# Fitting a nanobody to a helix and a strand edge

How can one binder satisfy an oily patch, an exposed backbone and a charged rim at once? This site on the UPF0102 protein CMN81_02840, from Gammaproteobacteria, combines a partly nonpolar helix, a neighbouring strand and several arginines. Covering nonpolar surface is generally favourable, but any polar group buried along the way needs a partner to replace the water it loses.

Target sequence: MLDLSKKKGDAAEQAAARFLKKQGLTLIEHNYRCRFGEIDLIARDGPMLVFVEVRCRQSKRFGSAAESVNWRKQQRLIAAASHYLATVQGAELRCRFDVIEASACNGGFDINWLQNAFQ

Starting nanobody sequence: EVQLVESGGGLVQPGGSLRLSCAASGFLLSKGVDSWVRQAPGKGLEWIGRILIGGVINYNPSLKSLVTISRDNSKNTLYLQMNSLRAEDTATYYCATLILDEETGDVIKYWGQGTTVTVSS

Predicted complex (target, then binder):
């Protein structure tokens, strides 16, 4: 029951994953969660590990559409990524943090991919 | 109480090298996400790099060839080695640590007070 709120069946997240695959990235994991936070998508861009926050961009319609990730949310994402990497065996891994803004439109999503969106 | 104290700043000539230190107390740097950040006069913060809990080091790609981050766990000290310094590297340099509390899930960032590096003839 609790896992339903963390299992992202969100159409925006699925659209982001398909977009990243089209850009040549390998999807590693969806909806990684630990006690420090969660990561929407984890992908690999060659030797680079990419931690992705997916957000719905505010449209003209009313609602609590995603705003820019605030400072505290960014720090929790970094903490979650660090926790994820602590469980990975291997050599030095390079990583970055990307944001995908997804705006609903006729039958799909407009994707805005912000690479290295925060540090 | 967690404290971070940077040192090693000062005046350096263009082309020179400098090593900054960040001594930590009240917390083990090996258990946090430790980072260096700088702020040039009149500019915003620029991230230099970080050491993740597992030891993985990430650098700002534009600075990677100029800097090396290291940590000496026996001294609980984070280091920033800077080489081939230019006037544009003049800035206040801050260390920071992101503390992850395993029991509460709290994530808290602490900053040092900064040390100033001036690159000038």

All structures and binding effects described here come from computation, not measurement. Each variant is made from, and compared with, the best design so far, called the template. Numbering runs sequentially along each chain, without an antibody scheme. Target residues are labelled as such, and all others belong to the binder, whose three variable loops are CDR1, CDR2 and CDR3.

## CDR2 and the surrounding contacts

Do Leu52Ala, Glu102Val and Gly105Asn together make the binder–target association less stable?

Prediction: Yes, association becomes less stable, and the template stays. In the template, Leu52 of CDR2 rests against target Ser82. In CDR3, Glu102 touches target Phe36 and makes a backbone hydrogen bond to target Arg35, while Gly105 makes one to target Arg76. The variant cannot be placed reliably, and no single mutation can be blamed.

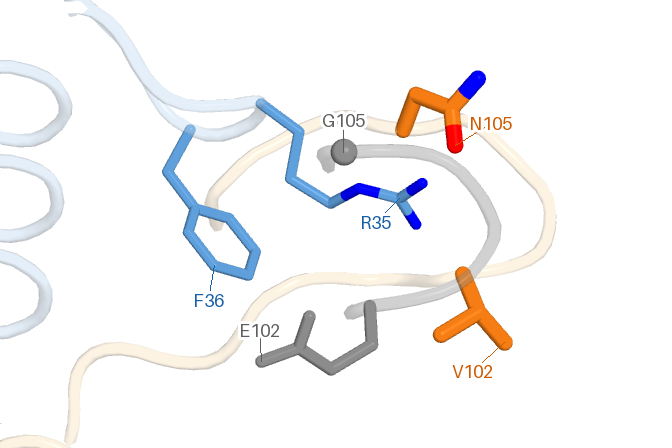
Gly105Asn and Glu102Val, laid onto the template's pose near target Arg35 and Phe36, with old side chains gray, new ones orange and target residues blue. Here and below, any dashes link polar atoms that lie close in one sampled model; the text goes by what most predictions agree on, which may be fewer bonds.

Does Leu52Asp confer improved recognition of the target?

Prediction: No, recognition worsens, so leucine stays. Its contact with target Ser82 gives way to an uncertain binding position. Aspartate is shorter and charged, and is probably costly to bury against the helix.

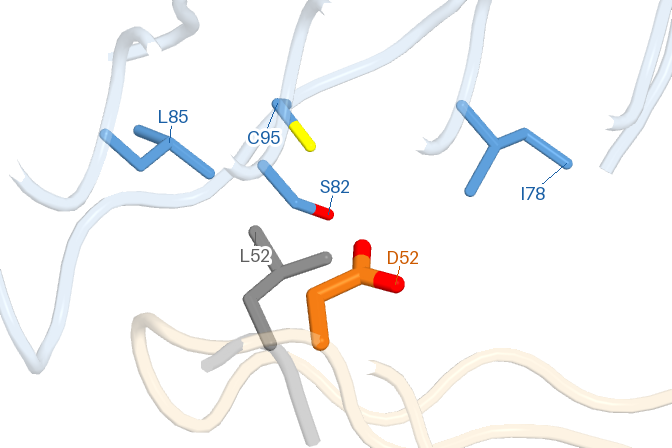
Leu52Asp beside target Ile78, Ser82, Leu85 and Cys95.

Would Arg50Met strengthen how the binder grips the target?

Prediction: No, binding stays roughly where it was, and the template is unchanged. Arg50 in CDR2 only grazes target Ile78, Phe97 and Gln119. Methionine meets target Phe36 and Ala79, but the binder docks differently, so this says little about its fit in the original arrangement.

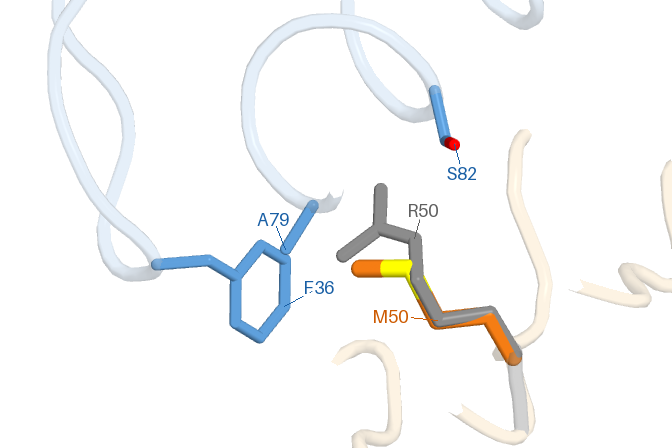
Arg50Met near target Phe36, Ala79 and Ser82, with the old binder laid onto the new pose.

In terms of binding, is Ile57Leu an improvement or a regression over the template?

Prediction: A large improvement, and this variant becomes the template. Ile57 in CDR2 has no lasting target contact. Leu57 forms backbone-to-backbone hydrogen bonds with target Leu93 and Cys95 and lies against target Arg94. Nearby, Arg50 gains a hydrogen bond to the backbone of target Gln119, and Leu52 gains contacts with target Ala81 and Cys95.

The two side chains are isomers, but isoleucine branches right beside the backbone. Moving that branch outward may let the main chain settle against the target's strand edge.

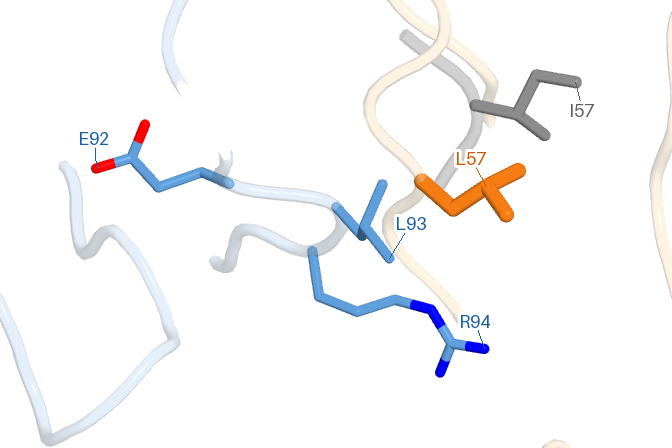
Ile57Leu beside target Glu92, Leu93 and Arg94.

## The CDR3 turn and CDR1

Does Gly105Tyr make the association less stable?

Prediction: Yes, stability falls, and glycine is kept. Tyrosine preserves the backbone hydrogen bond to target Arg76 and adds contact with target Arg35. However, Glu102 loses its backbone bond to target Arg35, and Lys109 leaves target Trp71. The ring seems to gain its contact at the expense of the surrounding loop.

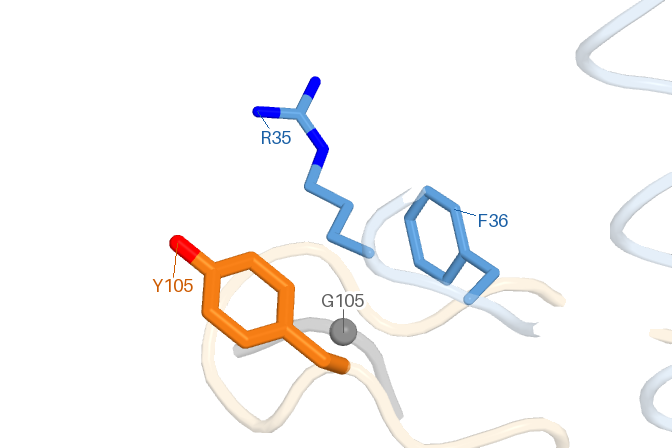
Gly105Tyr beside target Arg35 and Phe36.

Does Gly32Asn improve recognition of the target?

Prediction: Yes, recognition improves, and Asn32 joins the template. Neither residue at this CDR1 position touches the target steadily. Elsewhere, Ile53 gains contact with target Ala86, while Leu98 loses contact with target Ala79 and Lys109 loses its hydrogen bond to target Gln75. These shifts do not clearly explain the gain.

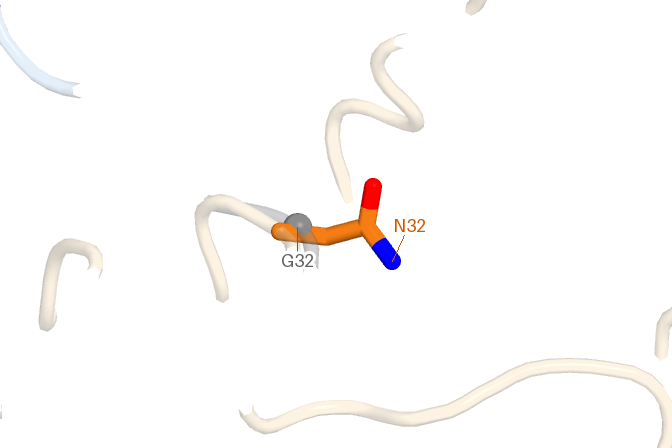
Gly32Asn, with no target residue close enough to be drawn.

Would Val33Ala tighten the binder's grip?

Prediction: No, it weakens the grip greatly, so valine stays. Val33 in CDR1 sits against target Ile78, whereas the alanine variant finds no dependable placement. Removing two methyl groups probably leaves a gap over this nonpolar part of the helix.

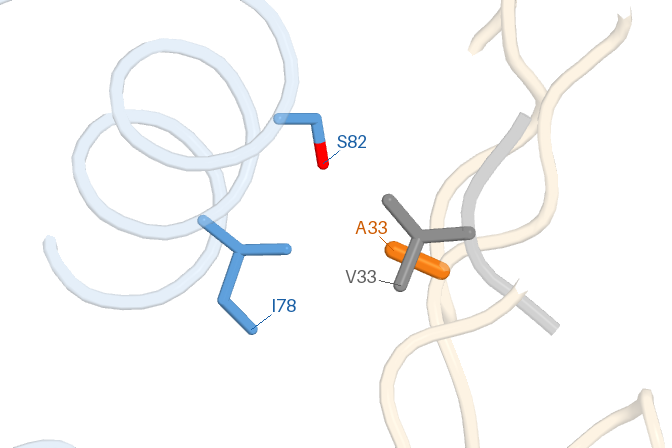
Val33Ala beside target Ile78 and Ser82.

## Along CDR2 and CDR3

Is the Arg50Tyr variant an improvement or a regression in binding?

Prediction: A large regression, and arginine is retained. In this template Arg50 lies against target Ile78; with tyrosine, no convincing complex emerges. A rigid ring may not fit where the flexible arginine chain does.

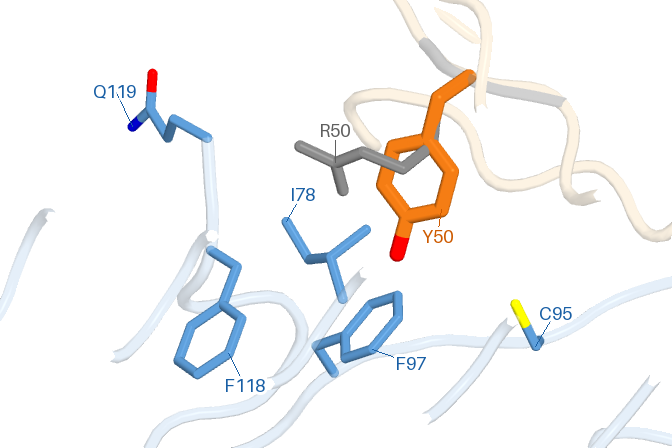
Arg50Tyr, laid onto the template's pose near target Ile78, Cys95, Phe97, Phe118 and Gln119.

Does Tyr59Leu destabilize the association?

Prediction: No, stability is about the same, and the template keeps tyrosine. Tyr59 in CDR2 leans on target Arg94, while leucine makes no persistent contact. That interaction therefore appears to contribute little.

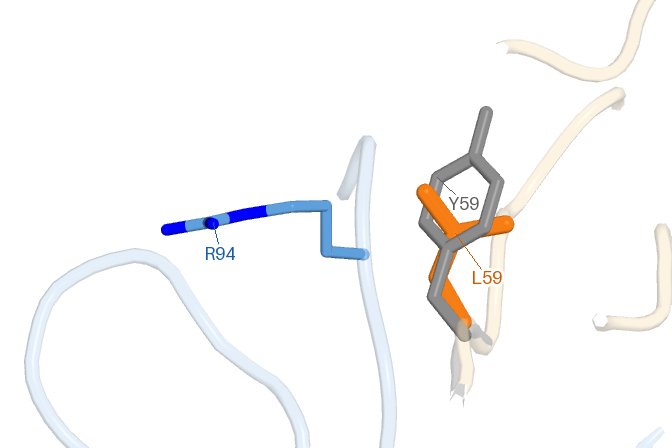
Tyr59Leu beside target Arg94.

Do Ile53Ala, Val107Ile and Ile108Glu together confer better recognition?

Prediction: Yes, recognition improves, and all three enter the template. In CDR2, Ala53 keeps the backbone hydrogen bond to target Ser82 and the contact with target Ala86, while its other packing shifts from target Ser82 to Leu85. In CDR3, Ile107 covers target Phe36 and Ala79 as valine does, and also reaches target Arg76. Position 108 has no steady contact before or after. A closer fit along the helix is plausible, but the credit cannot be divided.

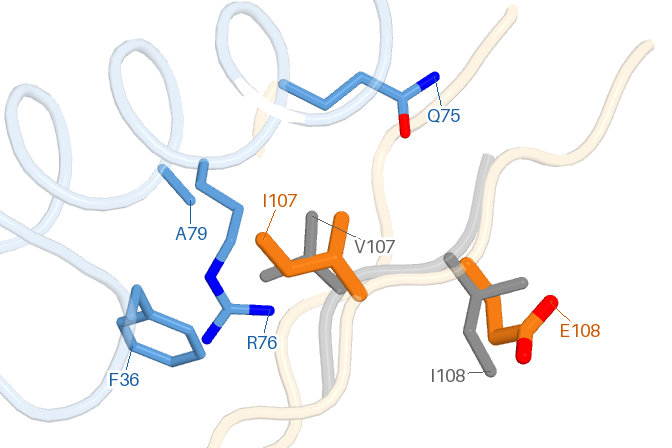
Val107Ile and Ile108Glu near target Phe36, Gln75, Arg76 and Ala79.

Would Arg50His, Glu102Asp and Ile107Asn strengthen the grip?

Prediction: No, they weaken it sharply, and none is kept. The binder adopts a different pose. Position 50 leaves target Ile78 and Gln119 for target Phe36 and Ala79. Position 102 gives up target Arg35 and Phe36 and merely brushes target Gln119. Asn107 abandons isoleucine's patch and hydrogen-bonds to the backbone of target Cys95. These new bonds apparently fail to repay the loss of the original arrangement.

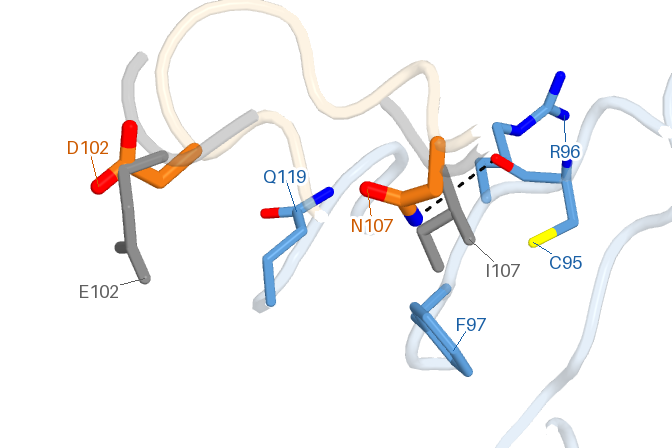
Ile107Asn and Glu102Asp near target Cys95, Arg96, Phe97 and Gln119, with the old binder laid onto the new pose.

For binding, is Leu57Glu a step forward or back from the template?

Prediction: Neither; it performs on par, and leucine stays. Glutamate retains the backbone bonds with target Leu93 and Cys95 and adds a salt bridge to target Arg94. Exposed salt bridges often yield little, because water already serves both charges well. Leucine and glutamate both lack isoleucine's early branch, which suggests that backbone pairing matters more here than charge.

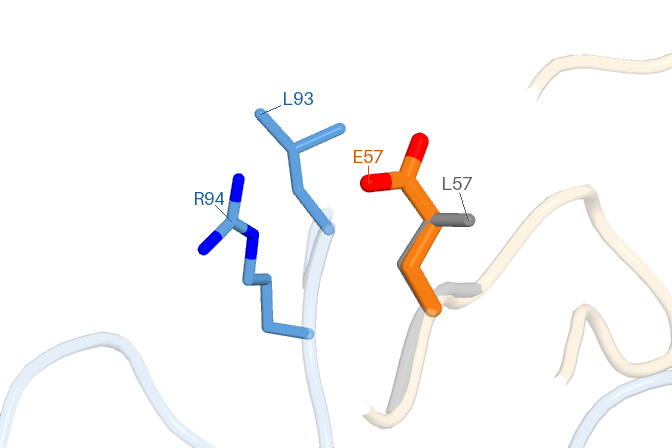
Leu57Glu beside target Leu93 and Arg94.

Does Ile107Thr make the complex less stable?

Prediction: No, stability is much the same, and the template stands. Threonine holds on to target Phe36 but loses target Arg76 and Ala79. Isoleucine's extra reach thus seems dispensable, a further reason not to credit it alone for the earlier gain.

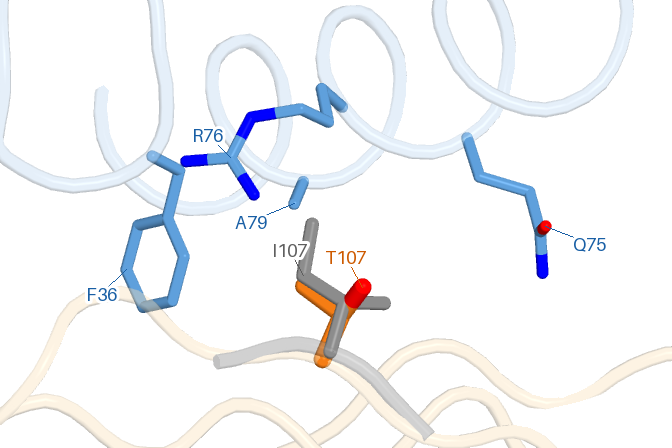
Ile107Thr beside target Phe36, Gln75, Arg76 and Ala79.

## Across the three loops

Does Asn32Ser confer improved recognition?

Prediction: No; recognition is essentially unaffected, and asparagine remains. Asn32 only skims target Ser82, and serine has no steady contact. Both are less flexible than glycine, so they may act through the shape of CDR1.

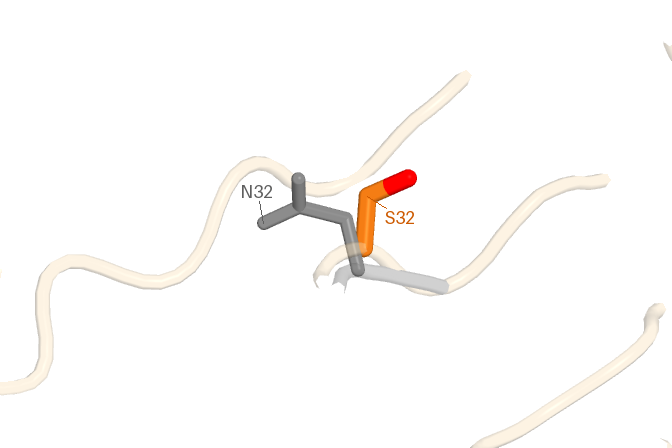
Asn32Ser, with no target residue near enough to be drawn.

Would Leu52His give the binder a firmer hold?

Prediction: No, the hold becomes far weaker, so leucine stays. Leu52 covers target Ala81, Ser82 and Leu85. Histidine hydrogen-bonds to target Ser82 and touches target Leu85 and Phe97, while Arg50 and Val56 gain contacts with target Gln119 and Leu93, respectively. But Ala53 loses target Leu85 and Ala86, and Asn58 loses its hydrogen bond to the backbone of target Cys95. The polar ring probably disturbs the fit against both helix and strand.

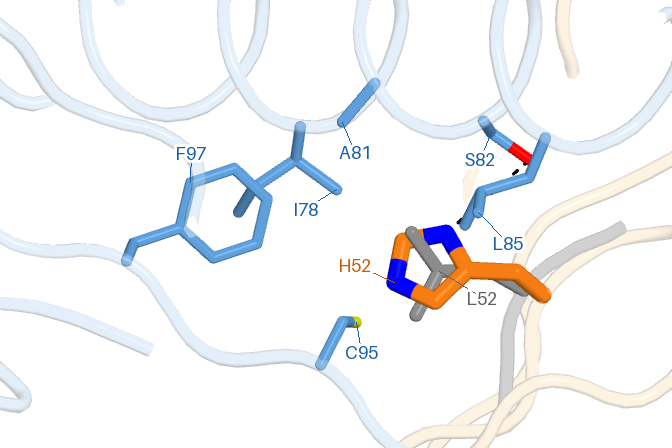
Leu52His among target Ile78, Ala81, Ser82, Leu85, Cys95 and Phe97.

Is the variant with Val33Ser, Arg50Phe and Glu102Asn an improvement or a regression?

Prediction: A large regression in binding, and the template is retained. There, Val33 and Arg50 share target Ile78, Arg50 bonds to the backbone of target Gln119, and Glu102 engages target Arg35 and Phe36. The variant has no trustworthy pose. This echoes the single mutations that shrink position 33 or put a ring at 50, although the causes cannot be separated here.

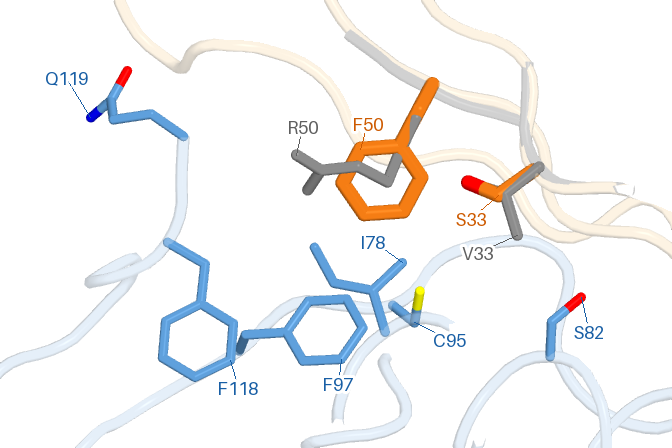
Arg50Phe and Val33Ser, laid onto the template's pose near target Ile78, Ser82, Cys95, Phe97, Phe118 and Gln119.

Does Glu102Val alone make the association less stable?

Prediction: No, stability is about the same, and glutamate stays. Valine keeps the contact with target Phe36 but drops the backbone bond to target Arg35. Neither that bond nor the negative charge appears essential in this template.

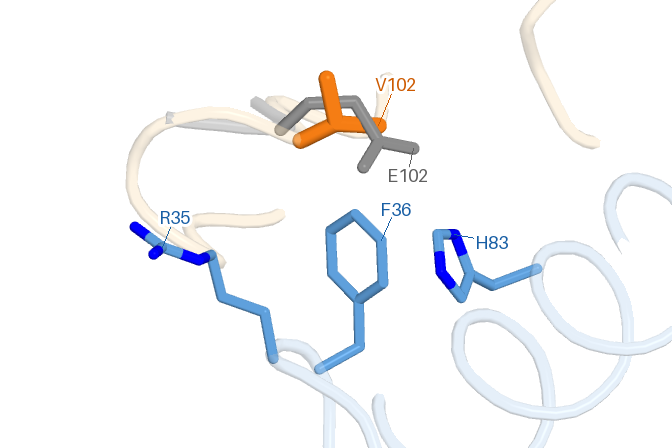
Glu102Val beside target Arg35, Phe36 and His83.

Do Asn58Ile, Leu100Val and Asp101Ile improve recognition?

Prediction: No, recognition worsens greatly, and none is carried forward. In the template, Asn58 of CDR2 bonds to the backbone of target Cys95 and nestles against target Cys95 and Phe97. In CDR3, Leu100 covers target Phe36 and Ala79, while Asp101 hardly reaches target Phe36. The variant's placement is unresolved. Isoleucine cannot supply asparagine's side-chain hydrogen bond and valine has less reach than leucine, but any of the three mutations could contribute.

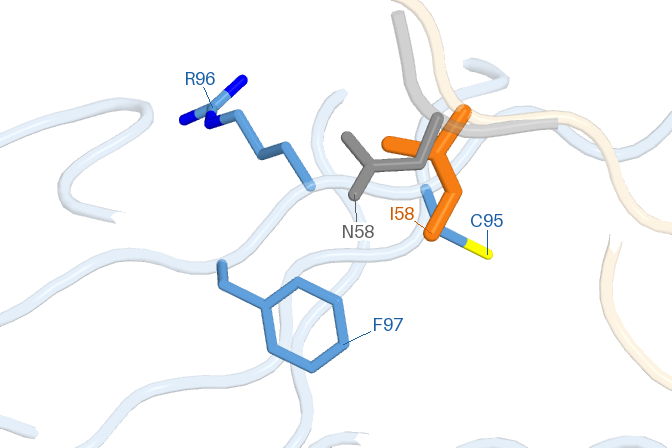
Asn58Ile beside target Cys95, Arg96 and Phe97.

## The whole interface

The best design carries Gly32Asn, Ile53Ala, Ile57Leu, Val107Ile and Ile108Glu. It is predicted to bind far better than the start, with a confidently modelled interface.

Final sequence: EVQLVESGGGLVQPGGSLRLSCAASGFLLSKNVDSWVRQAPGKGLEWIGRILAGGVLNYNPSLKSLVTISRDNSKNTLYLQMNSLRAEDTATYYCATLILDEETGDIEKYWGQGTTVTVSS

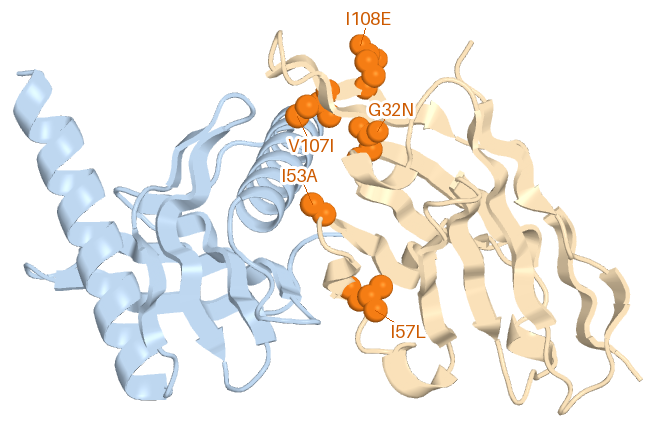
The whole final complex, with the target pale blue, the binder pale orange and side chains that differ from the start as orange spheres.

At the target's strand edge, the predictions favor backbone pairing between position 57 and target Leu93 and Cys95. Leucine or glutamate supports it, whereas isoleucine does not. Asn58 adds a hydrogen bond alongside, though its contribution is never isolated.

Along the helix, they favor nonpolar side chains of matching size: Val33 on target Ile78, and Leu52 across target Ala81, Ser82 and Leu85. The long, flexible Arg50 links target Ile78 and Gln119, and Ala53 makes a backbone bond to target Ser82. In CDR3, Leu100 and Ile107 cover target Phe36 and Ala79, although threonine also serves at 107. Positions 59 and 102 tolerate leucine and valine, respectively, and position 32 accepts asparagine or serine.

The predictions argue against shrinking Val33, placing aspartate or histidine at 52, or putting an aromatic ring at 50 or 105. Overall, they favor preserving the joint fit to helix and strand over adding an isolated hydrogen bond or salt bridge.